Scientist: This site on bacterial thiamine-phosphate pyrophosphorylase is mostly loops, where charged groups, exposed backbone and greasy side chains lie close together. A minibinder has to cover the nonpolar parts without stranding polar groups away from water.

The target sequence is: MNALPPLVYPVIHHLDAPTTFSEIQVARTCGADGVFLISHDGADLELVDVARTAIRENAGFPIGLNLLSMGCVRAAMMALEAGSDMLWADDMGVDSQGLTAAGQEMATIARDHPHLQLFASVAFKYRPHEPNPVGAAAHARAAGFIPTTSGDATGHAPDPQKIFAMGEGGALAIASGMTPENVATYAPALTHILVATGVSRTEHHIDPAKLTALIGKLKQGSAV

The starting binder is: VDDDDDDDFTPEELAYLRRRARVQELFDRLEESGRRGDPEQYRRDLREHRRAFREFRREVYPDI

This is the structural model for those sequences.
Amino acid sequence: MNALPPLVYPVIHHLDAPTTFSEIQVARTCGADGVFLISHDGADLELVDVARTAIRENAGFPIGLNLLSMGCVRAAMMALEAGSDMLWADDMGVDSQGLTAAGQEMATIARDHPHLQLFASVAFKYRPHEPNPVGAAAHARAAGFIPTTSGDATGHAPDPQKIFAMGEGGALAIASGMTPENVATYAPALTHILVATGVSRTEHHIDPAKLTALIGKLKQGSAV
Amino acid sequence: VDDDDDDDFTPEELAYLRRRARVQELFDRLEESGRRGDPEQYRRDLREHRRAFREFRREVYPDI
């Protein structure tokens, strides 16, 4: 299904507005397909304000949000108000059991606002164990979300068997463990790559050489 | 009755759930004090929320 290489979204860890704006430009210059913005200090109201400005100043370049301080429905309302293209949530109310009440509200939001792409963490490390990652991914897709998963454990490359099984049913994003060295191995299973540490110079700064290298590896795989 | 012990969360899973809930609770308080326009309470709520968020992030999202 996925004849094109995955889209690459660096995850920018907000420090302050000037730094975040500068890092968005680094991502654009390197050829990234968009970015996600997140605050590791919980400064999510400030982050929404920064995103509103960044979105206005970067027309045609996708900018997404992860707003960990709040639940997914409220985060979606703030993302829509900011004009954001994408929302990533650690709990979008979906797992292998189906949708919670919040997940049902998010499915309605997905239908009503099709320009806001919803990245739903499923089978993600540090969350309650997901016994059926493939089923969780299928439920996310059925709700109109992009299932977004992680590697298995801190310091380890993702389990290829898990990633390829989850990606067999359609769109799949990964949000940890990708580096220039390993990205080509997983790319056939993925539609989106959310990447931070594998292409970072510091917590708040992209390493342009690493990001360019990661993107370059993906384009090599699409020569046919 | 309730015979399914397999539904018990591990200590790590419980820590995530508790920290996530606490972060959301403190954010709700912070927004309320902001709506009321109470700058002293807002500063206190901000410090509490940020402290809880750092604890949540350090232990749950080390590599994002």

Colleague: Every structure and binding outcome here is a model's prediction, and none comes from an assay. Each trial is compared with the best design so far, which we call the template.

Scientist: The first trial is Y16->W, in the binder's second helix. The tyrosine hydrogen-bonds to target D90 and rests against R127 and P128. What happens?

Colleague: Predicted affinity falls. Tryptophan still covers target R127 and P128, but the bond to D90 is gone. The bulkier ring, lacking a hydroxyl, probably fits this partly polar spot less well.

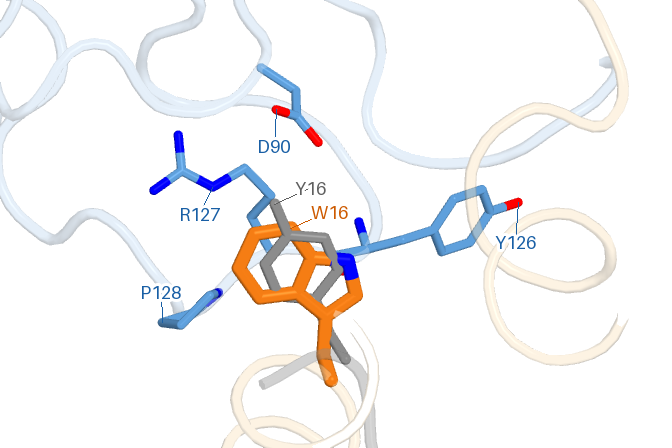
Binder Y16->W beside target D90, R127 and P128, with the old side chain gray, the new one orange and target residues blue. Here and below, any dashes link polar atoms that lie close in one sampled model; only those that persist from model to model count as bonds in the text.

Scientist: In the third helix, binder R50 hydrogen-bonds to the backbone of target D41 and touches A43. What about R50->M?

Colleague: That replacement is predicted to be deleterious. Methionine finds no lasting contact, and binder Y16, D63 and I64 each lose a polar interaction. It cannot donate a hydrogen bond, which may loosen the hold on this loop.

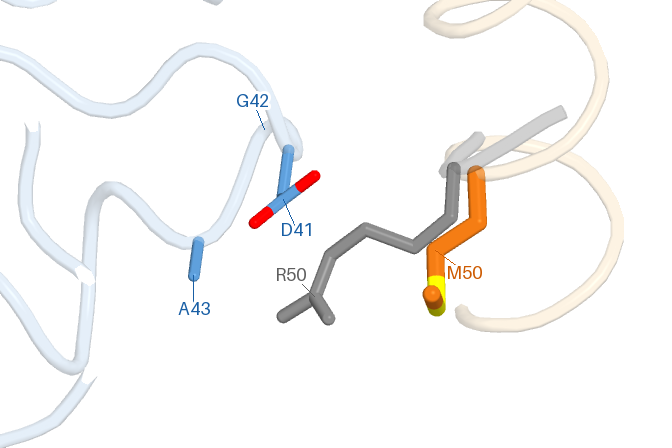
Binder R50->M near target D41, G42 and A43.

Scientist: Binder E13, in the second helix, touches target P128 and hydrogen-bonds to the backbone of H129. How does E13->Q fare?

Colleague: Predicted affinity is lower. Glutamine stays against target P128 but loses the backbone bond, and binder Y16, D63 and I64 again give up polar contacts. A charged carboxylate is likely the better acceptor here.

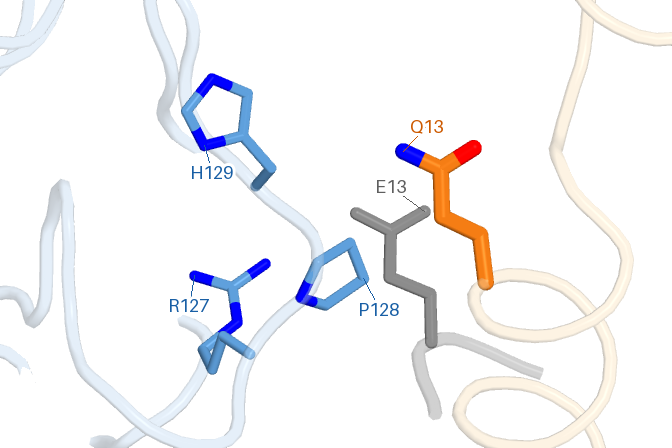
Binder E13->Q with target R127, P128 and H129.

Scientist: Further along that helix, V23->N changes a residue that sits against target S69. What is the result?

Colleague: The design is less likely to bind, by the model. Asparagine only grazes target S69, and binder I64 loses contact with target W88. Valine's compact, nonpolar shape may simply fit better.

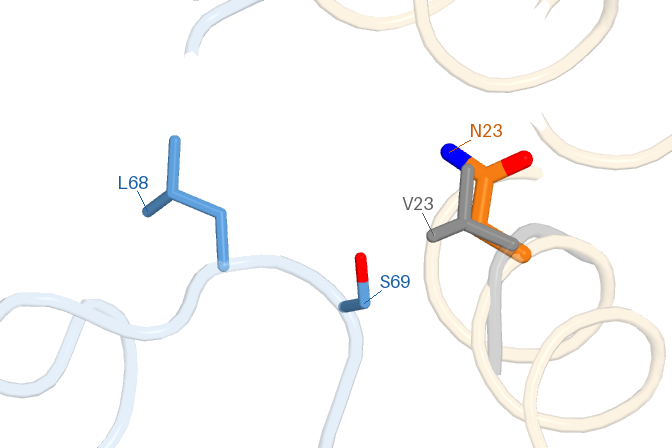
Binder V23->N next to target L68 and S69.

Scientist: Binder R20, on the same helix, lies against target D90 and forms a salt bridge with it. What does R20->Y do?

Colleague: Predicted affinity falls sharply. The model cannot place the binder reliably, so there are no new contacts to interpret. Plausibly, a rigid, neutral ring is a poor substitute for a flexible, charged side chain here.

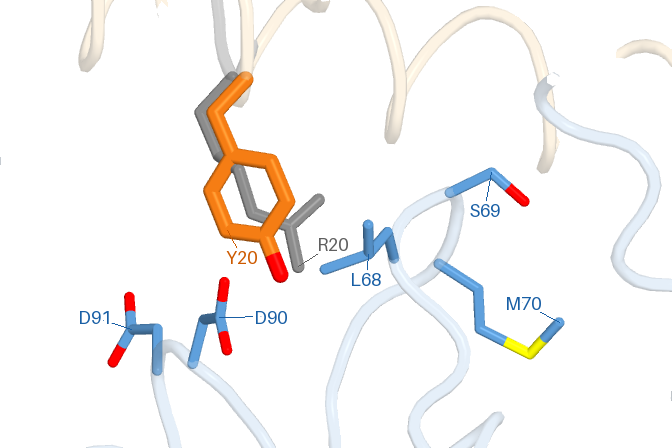
Binder R20->Y with target M70, D90 and D91.

Scientist: Back at binder R50, with its bond to the target D41 backbone and its contact with A43, what about R50->H?

Colleague: It is predicted to be severely damaging, and no reliable binding arrangement emerges. Histidine can donate a hydrogen bond but is much shorter than arginine. Taken with methionine, this suggests the position needs both reach and a donor.

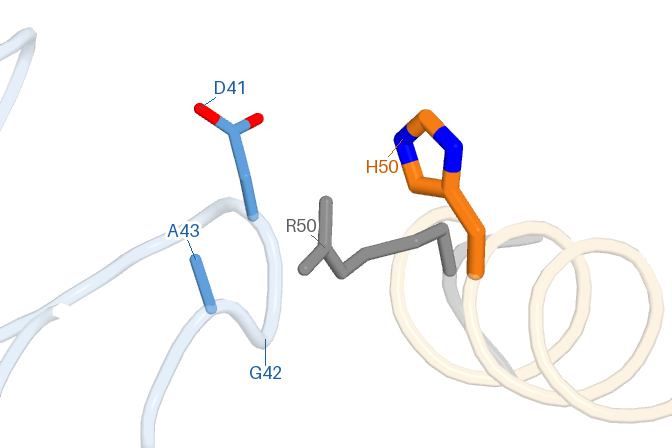
Binder R50->H with target D41, G42 and A43.

Scientist: The next trial combines F9->Y and E31->R. Binder F9, in a loop, touches target P128, while binder E31, in the second helix, forms a salt bridge with target R74. What follows?

Colleague: The pair is predicted to be neutral, so the template stays. Y9 keeps the proline contact. R31 lies against target L45 and R74 despite the like charge, while binder F27 gains target D44 and binder Y16 loses its bond to target D90. Gains and losses may cancel, but neither that bond nor the salt bridge appears indispensable.

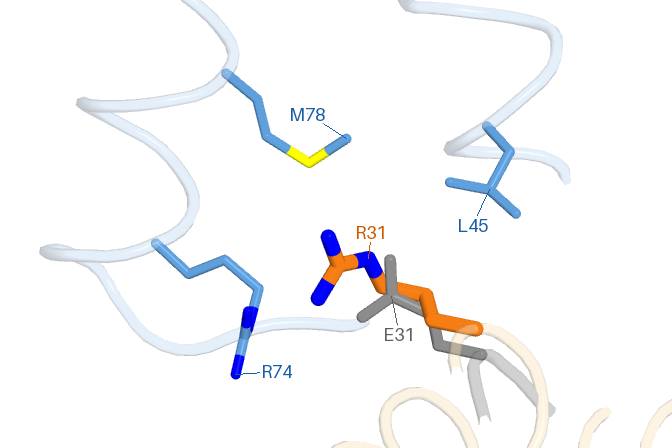
Binder E31->R near target L45, R74 and M78.

Scientist: And R20->K, at the binder arginine that pairs with target D90?

Colleague: Predicted affinity is about the same, and the starting design remains the template. Lysine keeps the salt bridge and hydrogen-bonds to the backbone of target L68. Another flexible cation can apparently do this job.

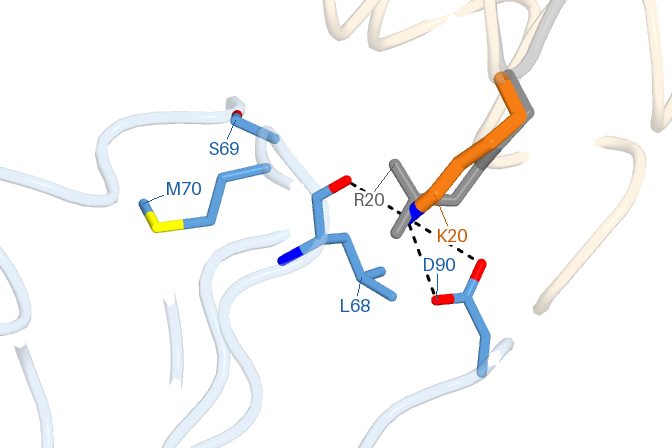
Binder R20->K beside target L68 and D90.

Scientist: Binder R57, in the third helix, leans on target H40 and hydrogen-bonds to it. What comes of R57->I?

Colleague: Predicted affinity rises, and this becomes the template. Isoleucine keeps contact with target H40 without the hydrogen bond, and binder E13 now also rests against target H129. A compact nonpolar group may cover the histidine at less cost than immobilizing and partly dehydrating an arginine.

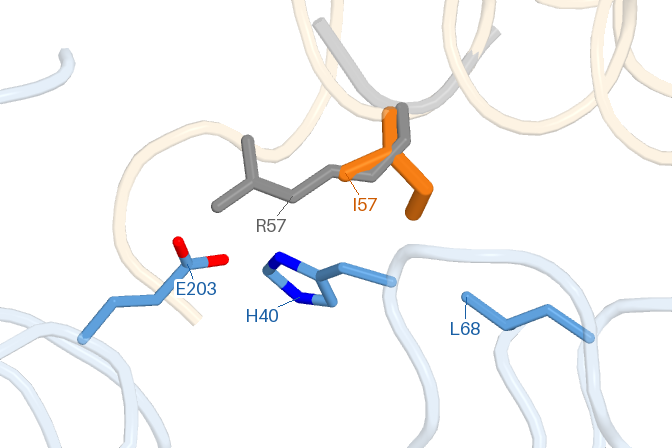
Binder R57->I with target H40, L68 and E203.

Scientist: In the second helix, binder F27 covers target L45, S69 and M70. How does F27->L compare with the new template?

Colleague: It is far less likely to bind, by the model. Leucine touches the same residues plus target R74, so its partners alone don't explain the drop. Elsewhere, binder R20 gains a salt bridge to target D91, while binder E13 and L17 lose packing against target H129 and P128, respectively. Perhaps the broad, flat ring sets how the whole helix sits.

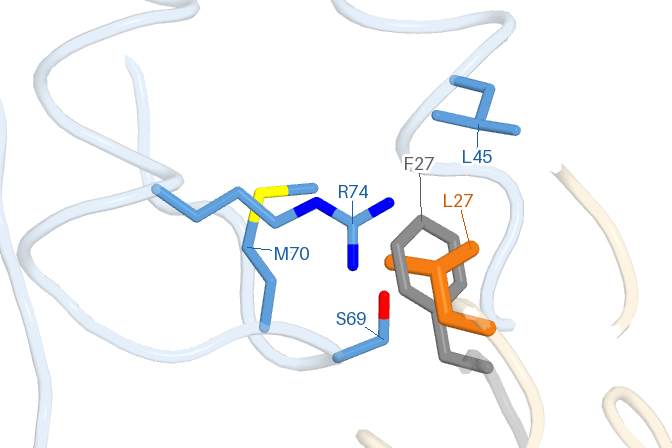
Binder F27->L among target L45, S69, M70 and R74.

Scientist: What about E13->R? In the template, this glutamate touches target P128 and H129 and bonds to the H129 backbone.

Colleague: Predicted affinity is much lower. Arginine retains only target P128, binder F9 and L17 both leave that proline, and binder Y16 loses its bond to target D90. Arginine's side chain cannot stand in as an acceptor, which, along with the glutamine result, suggests that the carboxylate anchors this loop.

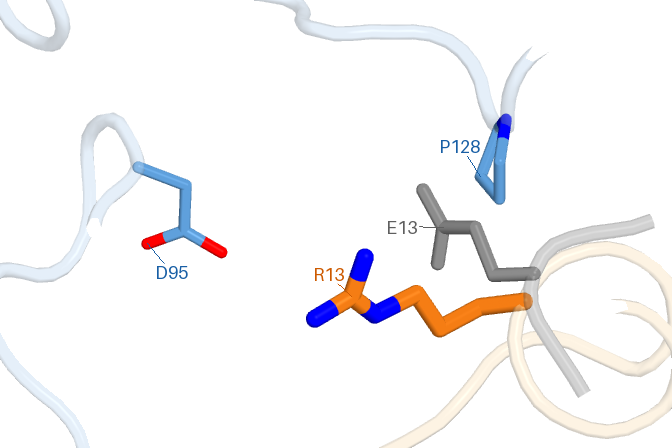
Binder E13->R near target D95 and P128, with the old binder overlaid on the new pose.

Scientist: F27->Y adds a hydroxyl to the binder ring lying over target L45, S69 and M70. What is its effect?

Colleague: It is predicted to be deleterious, though less so than leucine. The same target residues are contacted, so the cause isn't evident. Keeping the ring may preserve the shape, while the hydroxyl could be costly to bury.

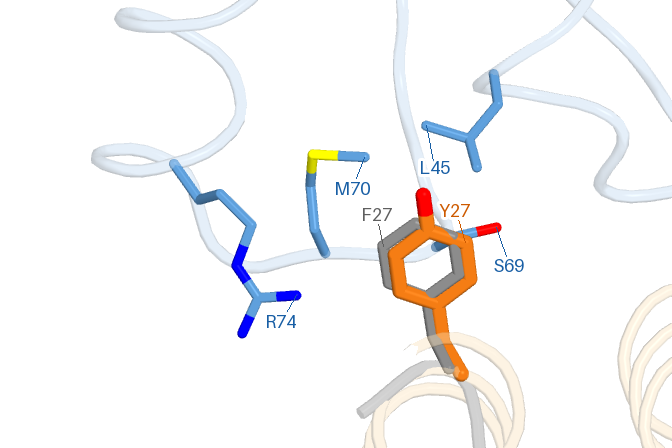
Binder F27->Y among target L45, S69, M70 and R74.

Scientist: Now take Y16->E with D63->N. Binder Y16 bonds to target D90 and touches Y126, R127 and P128. Binder D63, in the tail, forms a salt bridge with target K125.

Colleague: Together they are predicted to be strongly damaging. E16 merely brushes target Y126 and P128, and N63 has no stable partner. Binder R20 also loses bonds to the target L68 and M70 backbones and sits near the like charge of target R127. Lost aromatic packing and the lost salt bridge could both contribute, and this trial cannot separate them.

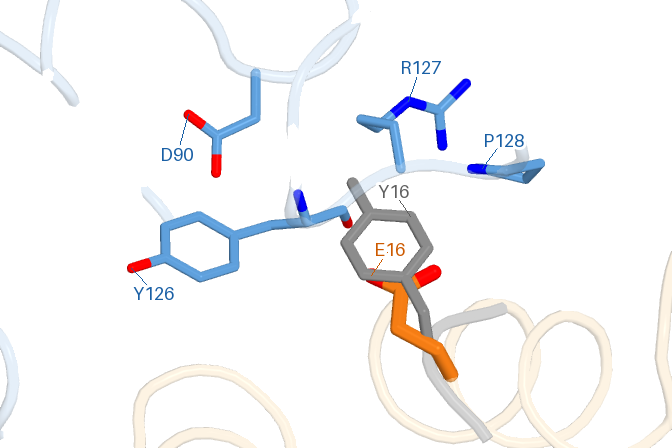
Binder Y16->E with target D90, Y126, R127 and P128.

Scientist: Also in the tail, binder P62 touches target T154 in the current template. What does P62->R give?

Colleague: Predicted affinity is higher, so R62 joins I57 in the template. The arginine itself makes only glancing contact with target H40. However, binder R50 gains a bond to the target G42 backbone, and binder F53 reaches target S69. The benefit may be indirect, with the removal of proline letting the neighboring helix settle differently.

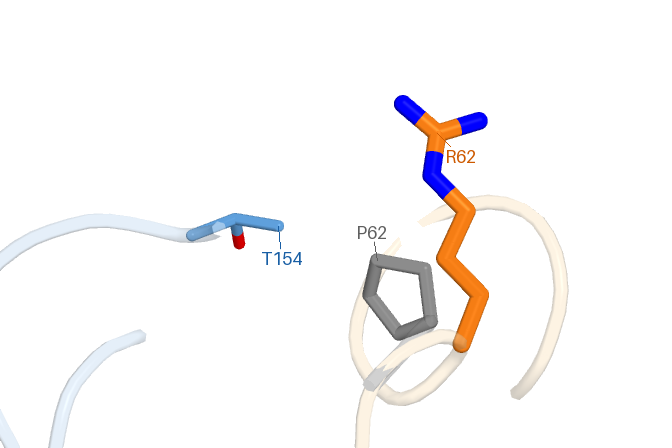
Binder P62->R near target T154.

Scientist: Another trial pairs E59->V with Y61->G. Binder E59, in the third helix, has no consistent target contact, while Y61, just beyond the helix, rests on target L68 and D90. How does that turn out?

Colleague: The combination is predicted to be beneficial, and both replacements enter the template. V59 just skims target Y126, and G61 scarcely meets target H40, so these contacts explain little. Glycine might let the tail turn more easily, or removing a charge might help. Neither replacement can be credited alone.

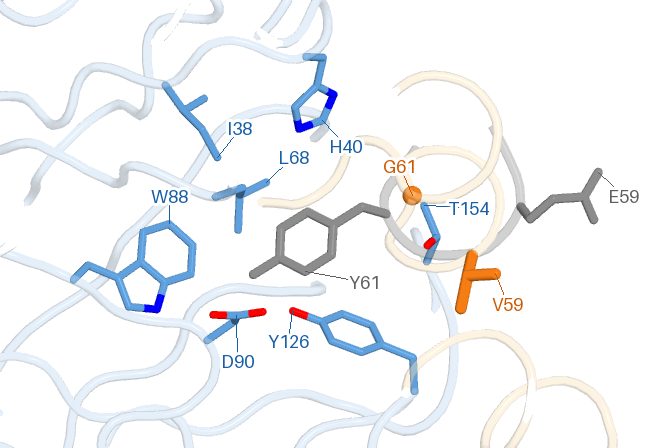
Binder E59->V and Y61->G with target H40, L68, D90 and Y126.

Scientist: Binder R20 now touches target D90 and D91 and keeps its salt bridge to D90. What happens with R20->E?

Colleague: The charge reversal is predicted to be tolerated, with little change, and the template is kept. Glutamate forms a salt bridge with target R127 instead. Binder R62 gains a hydrogen bond to target H40, while binder V23 leaves target S69 and binder R50 loses its bond to target D41. With both charges available nearby, this position can apparently pair either way, which neutral tyrosine cannot.

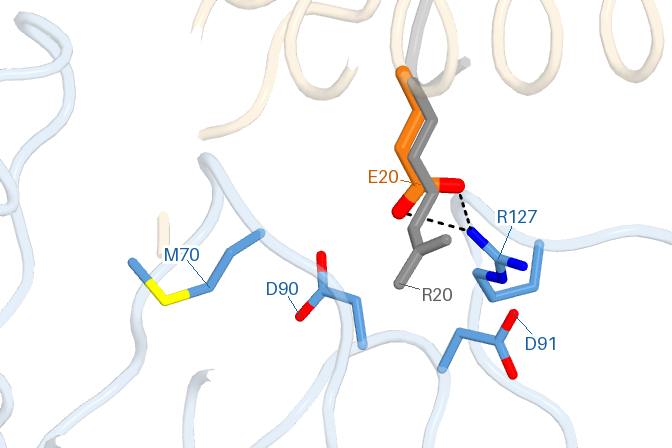
Binder R20->E with target D90, D91 and R127.

Scientist: Which design is best overall?

Colleague: The one carrying R57->I, E59->V, Y61->G and P62->R. Its predicted affinity is far higher than the starting design's, and its interface is modelled with confidence.

Its sequence is: VDDDDDDDFTPEELAYLRRRARVQELFDRLEESGRRGDPEQYRRDLREHRRAFREFIRVVGRDI

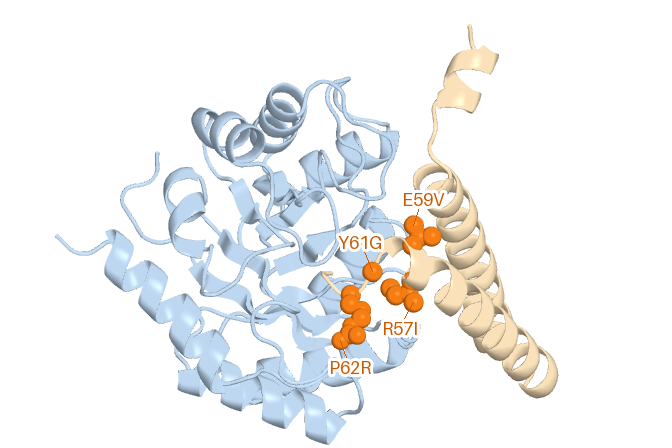
The whole final complex, with the target pale blue, the binder pale orange and side chains that differ from the start as orange spheres.

Scientist: So what does this target want from a binder?

Colleague: On the binder's second helix, the predictions favor glutamate at 13 for the target H129 backbone, tyrosine at 16 against target Y126 and R127, and valine over asparagine at 23. Position 20 takes a flexible, charged side chain that can pair with target D90 or R127. Position 27 prefers phenylalanine against target L45, S69 and M70.

On the third helix, they favor arginine at 50 for the backbone of target D41 and G42, and isoleucine at 57 against target H40. Valine at 59 with glycine at 61 is favored as a pair, as is arginine over proline at 62. Binder H49, F53, F56 and I64 also line the modelled interface, but no trial varies them.

The predictions argue against tyrosine at 20, leucine or tyrosine at 27, tryptophan at 16, and giving up the carboxylate at 13 or the long donor at 50. They also disfavor glutamate at 16 combined with asparagine at 63. Overall, they favor preserving the second helix's contacts and seeking gains around the end of the third helix and the tail.